# Fitting a nanobody to a ribonucleotide reductase surface

This site posed a problem of mixed chemistry: aromatic and aliphatic side chains on the target's strands lay near acidic and basic groups, and a binder had to cover the greasy parts without burying an unpartnered charge. The target was a ribonucleoside-diphosphate reductase from the Patescibacteria group, possibly a single domain of it.

Target sequence: MQNPIELTRRRLPDERKGFIHRFQIEGGHKGYITVGIYEDGTPGELFIVMSKGGSTLSGLMDTIAVSVSMLLQHGVPLKLLVKKFANTRFEPFGQTSNLCIPEATSISDYIFRWLGMKFLSLEELTEIGVLTKCHQCEKVIVGENTSYTCIACLSH

Starting nanobody: QVQLQESGGGLVQAGGSLRLSCKASGITFSLYMMTWYRQAPGKERELVALIASSGSSATVDSVKGRFTISRDNVQNTVYLEMNNLKPEDTAVYYCNARRLLQPGEYWGQGTQVTVSS

All structures and binding effects here were predicted from modelled interfaces, and none was measured. Numbering runs sequentially along each chain, without an antibody scheme. Every change was made in the binder, on the running best.

## CDR3 and its CDR2 neighbor

The first variant changed Arg98 to Tyr. The arginine had lain against target Phe47 and formed a salt bridge with target Asp62. The change was predicted to render the binder far less potent. No reliable binding pose emerged; a rigid, uncharged ring probably fitted poorly where a flexible chain had been.

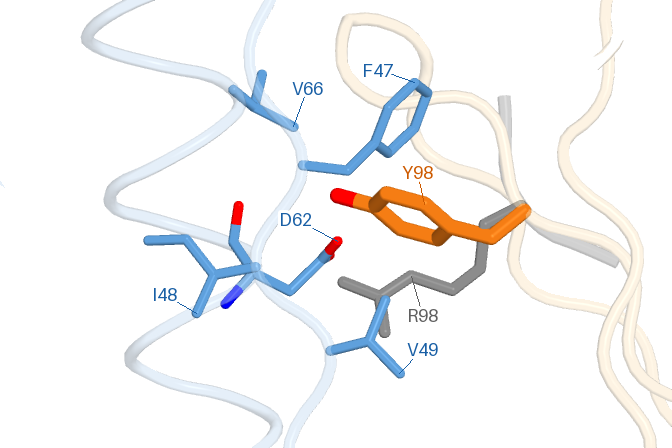
Arg98 to Tyr, overlaid on the earlier pose near target Phe47 and Asp62, with the old side chain gray, the new one orange and target residues blue. Dashes in these pictures mark polar contacts in a single prediction; only those that persist from model to model count as bonds in the text.

Next came Arg99 to Glu, at a position that only grazed target Phe47. With this change, the complex was expected to be more stable, and the variant became the running best. Glu99 remained peripheral, while binder Ser53 gained a hydrogen bond to target Arg16. The benefit may have been indirect, since local contacts did not explain it.

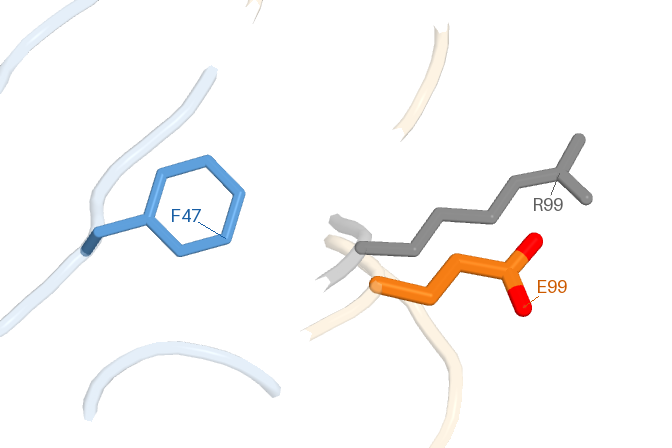
Arg99 to Glu, beside target Phe47.

Leu50 to Glu was paired with Leu100 to Ile. Leu50, in CDR2, had covered target Tyr32 and Val49, while Leu100 met target Glu45, Phe47 and Ser69. The predicted verdict was a large loss, without a dependable pose. Burying a carboxylate on a hydrophobic patch was a plausible cause, though the two changes were not separated.

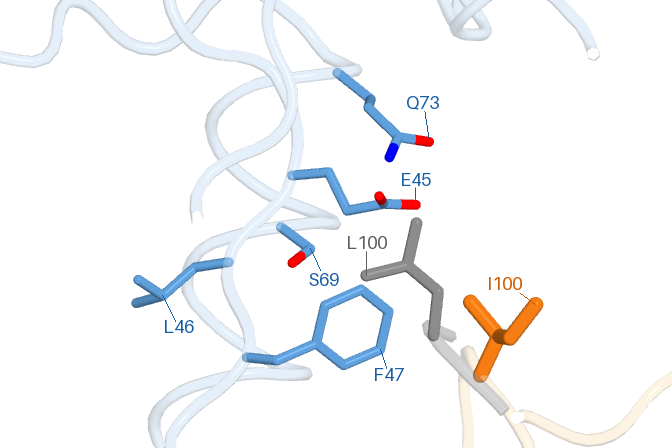
Leu100 to Ile, near target Glu45, Phe47 and Ser69.

Arg98 to Gly removed the side chain spanning target Phe47 and Asp62. In the model, this left the binder worse at binding. Glycine scarcely reached Phe47, and both the salt bridge and binder Ser53's hydrogen bond disappeared, although binder Ser54 picked up target Lys17. Position 98 apparently needed some length.

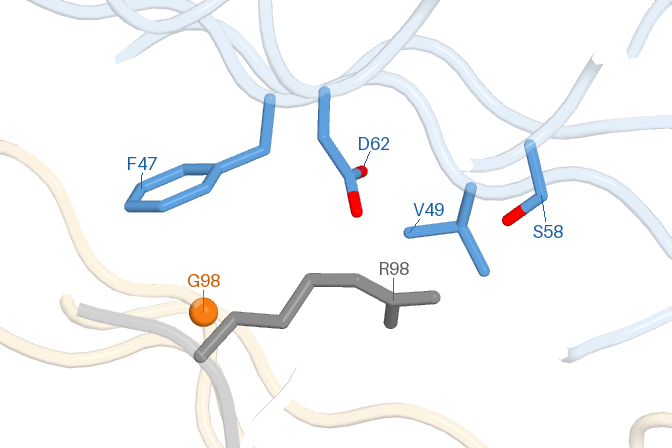
Arg98 to Gly, near target Phe47 and Asp62.

Leu50 to Val came with Leu101 to Ile. The first leucine had rested on target Tyr32 and Val49, the second on target Arg9, Ser69, Met70 and Gln73. Taken together, the changes appeared to disfavor predicted binding strongly, leaving no credible pose. Both replacements branch next to the backbone, so shape may have mattered even with hydrophobicity preserved.

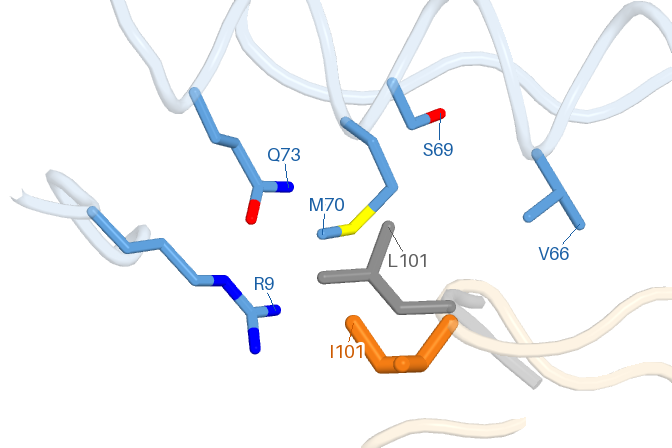
Leu101 to Ile, near target Arg9, Ser69, Met70 and Gln73.

Another variant combined Arg98 to Met with Leu100 to Ser. Both old residues had touched target Phe47, with Arg98 also bridging to target Asp62 and Leu100 meeting target Glu45 and Ser69. The pair rendered the binder far more potent in the prediction and entered the running best. Met98 retained Phe47 without the salt bridge, while Ser100 touched Phe47 and hydrogen-bonded to Glu45. A hydroxyl plausibly suited that carboxylate better than leucine had, but neither change could be credited alone.

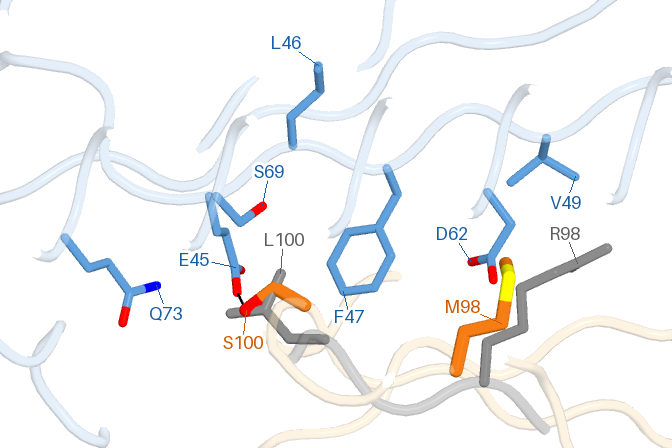
Leu100 to Ser and Arg98 to Met, near target Glu45, Phe47 and Asp62.

## The CDRs across the target's strands

In CDR1, Met33 to Asn replaced a residue lying on target Thr34 and Phe47. The resulting complex was expected to be less stable. Asn33 kept only Phe47. Elsewhere, binder Leu50 lost target Val49, and target Asp62 lost its hydrogen bond to binder Gly104 while the like-charged binder Glu105 drew close. The shorter, polar side chain probably filled this space less well.

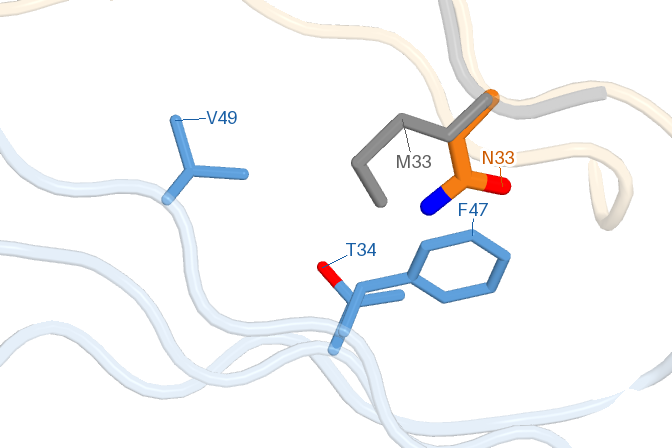
Met33 to Asn, near target Thr34, Phe47 and Val49.

Thr35 to Ile was combined with Ser100 to Lys. Thr35 had brushed target Val49, and Ser100 had held its hydrogen bond to target Glu45. The computed verdict was a large loss, and no trustworthy pose was found. Lysine could in principle pair with glutamate, but added bulk at either position may have prevented a fit.

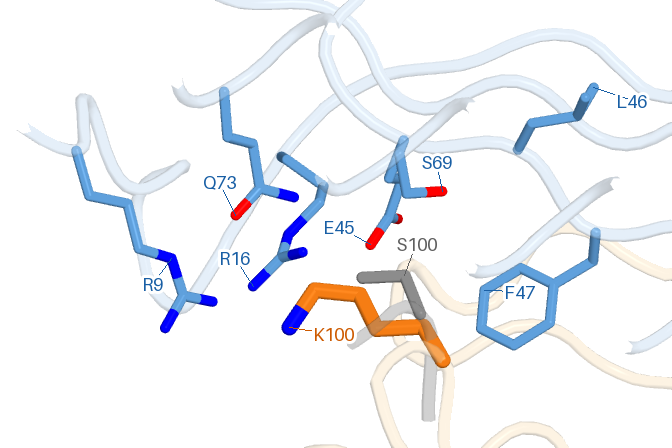
Ser100 to Lys, near target Arg16, Glu45 and Phe47.

Leu50 to Trp enlarged a residue then touching target Ile20, Tyr32 and Val49. In the model, the binder became far worse at binding. Trp50 retained Ile20 and Tyr32 but lost Val49, and binder Ala58 and Thr59 both lost their hold on Tyr32. The indole seemingly pushed its neighbors away. Along with the paired variants, this suggested a space closely matched to leucine.

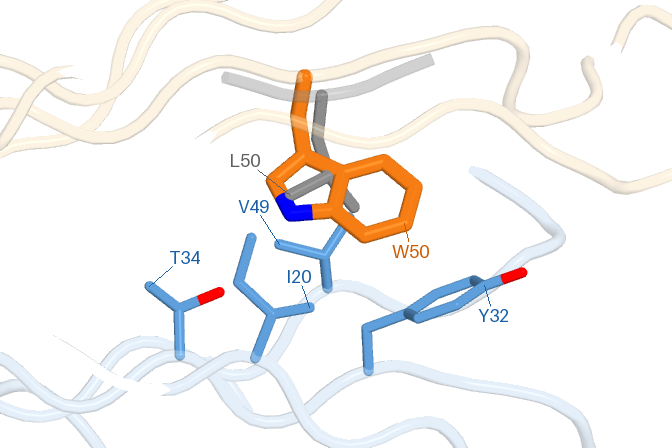
Leu50 to Trp, near target Ile20, Tyr32 and Val49.

Thr59 to Phe altered a residue whose backbone hydrogen-bonded to target Tyr32. On its own, it appeared roughly neutral for predicted binding and was not kept. The bond persisted, presumably because it did not depend on the side chain.

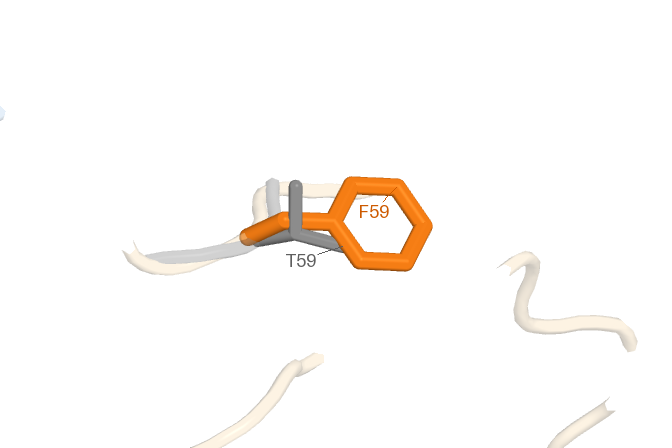
Thr59 to Phe, with no target residue close enough to be drawn.

Ser56 to Val accompanied Ser100 to Phe. Ser56 had touched target Ile20, and Ser100 had touched target Glu45 and Phe47. The pair was predicted to render the binder less potent. Val56 spread onto target Gly18, Phe19 and Thr34, and Phe100 reached target Ser69 and Gln73. However, the hydrogen bond to Glu45 vanished, and binder Leu101 lost Gln73. Broader contact perhaps failed to repay the loss of a polar partner.

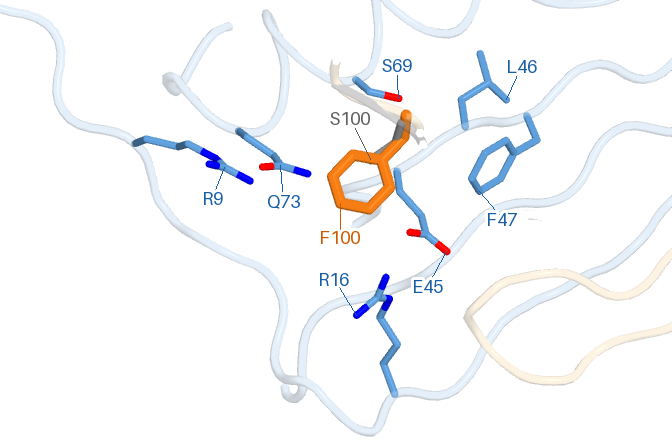
Ser100 to Phe, near target Glu45, Phe47, Ser69 and Gln73.

## Rim and center of the CDR2 and CDR3 contacts

Glu105 to Asp shortened a residue with no steady target contact. The complex was expected to remain about as stable, and the running best stood. Asp105 likewise found no lasting partner, which probably explained the indifference.

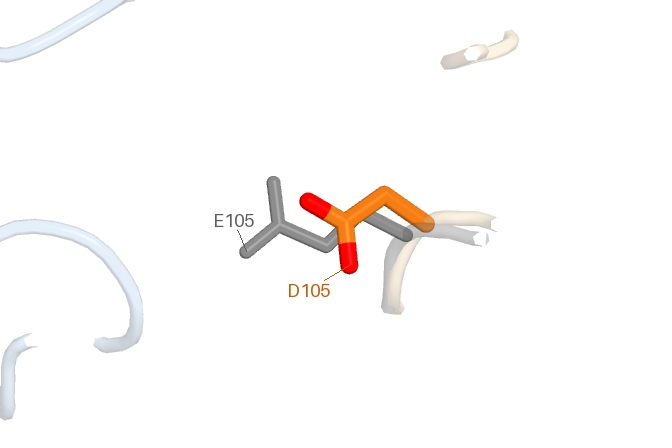
Glu105 to Asp, with no target residue near enough to be shown.

Ser53 to Pro was joined by Met98 to Arg. Ser53 had lightly touched target Arg16 and Glu45, and Met98 had rested on target Phe47. The predicted verdict was a gain, and both changes entered the running best. Pro53 now contacted Phe47, and Arg98 restored the salt bridge to target Asp62. Binder Ala52 gained target Thr34, though binder Leu50 lost target Val49. The pair may have divided the work, with proline covering the ring and arginine answering the acid.

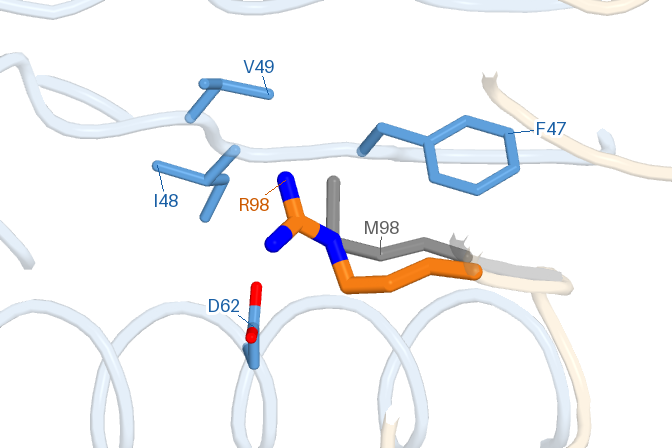
Met98 to Arg, near target Phe47 and Asp62.

Ser57 to Ala removed a hydroxyl from a residue skimming target Ile20. In the model, binding was essentially no better or worse, and serine stayed. Alanine made the same marginal contact, suggesting that the hydroxyl contributed little.

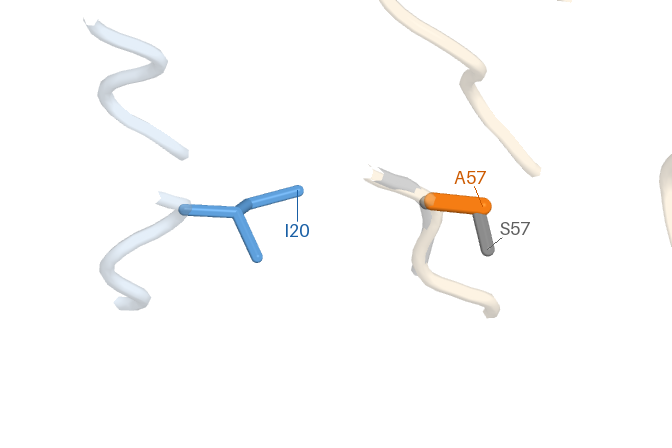
Ser57 to Ala, beside target Ile20.

Leu50 to Arg was paired with Ser100 to Arg. Leu50 had covered target Ile20 and Tyr32, while Ser100 met target Glu45 and Phe47. Together, the changes appeared to disfavor predicted binding heavily, and no convincing pose remained. Either long, charged side chain could have overfilled its site.

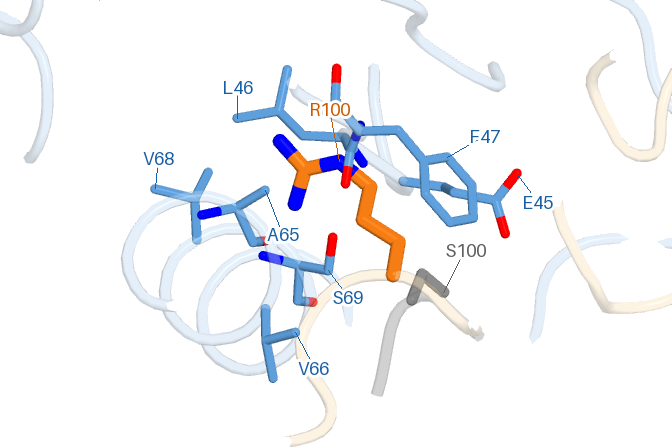
Ser100 to Arg, overlaid on the earlier pose near target Glu45, Phe47 and Ser69.

Ser56 to Pro replaced a residue that touched target Ile20 and by then hydrogen-bonded to the backbone of target Gly18. The change was predicted to leave potency about the same and was not adopted. Pro56 lay against target Gly18, Phe19 and Ile20, perhaps offsetting the lost bond with packing.

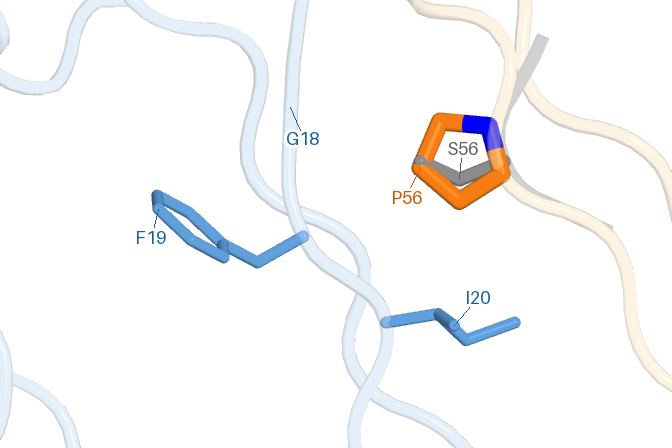
Ser56 to Pro, near target Gly18, Phe19 and Ile20.

## What the target wants

The overall best carried Ser53 to Pro, Arg99 to Glu and Leu100 to Ser, with Arg98 restored. It was predicted to bind far better than the starting nanobody, through a confidently modelled interface.

Final nanobody: QVQLQESGGGLVQAGGSLRLSCKASGITFSLYMMTWYRQAPGKERELVALIAPSGSSATVDSVKGRFTISRDNVQNTVYLEMNNLKPEDTAVYYCNARESLQPGEYWGQGTQVTVSS

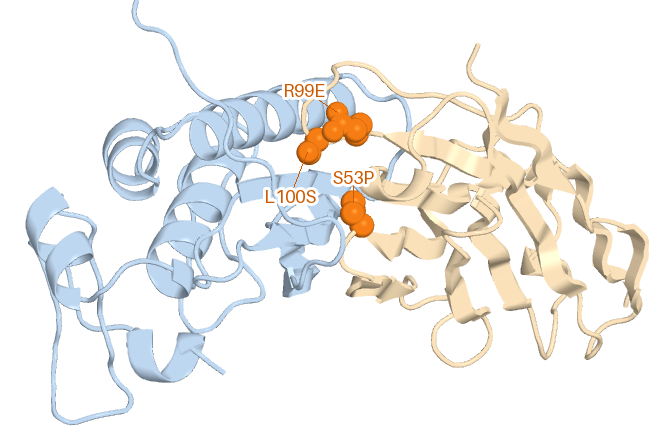
The whole final complex, with the target pale blue, the binder pale orange and side chains that differ from the start as orange spheres.

The predictions favored hydrophobic cover of the target's strands: binder Leu50 on target Ile20 and Tyr32, and binder Met33 and Pro53 on target Phe47. In CDR3, they favored a long, flexible residue at 98, with arginine reaching target Asp62, a small hydrogen-bond donor at 100 for target Glu45, and leucine at 101 against the helix bearing target Met70. The evidence for positions 53, 100 and 101 came only from paired changes. Glutamate was preferred over arginine at 99.

Untested framework contacts persisted throughout the comparison of start and finish, including salt bridges from binder Glu44 and Asp61 to target Lys52 and Arg22, respectively, and backbone bonds from binder Arg45 and Leu47 to target Gly53 and Ser51. Binder positions 56, 57, 59 and 105 tolerated the single changes tried. The predictions argued against tyrosine or glycine at 98, asparagine at 33 and tryptophan at 50 and, less directly, against other replacements of Leu50 or bulky side chains at 100.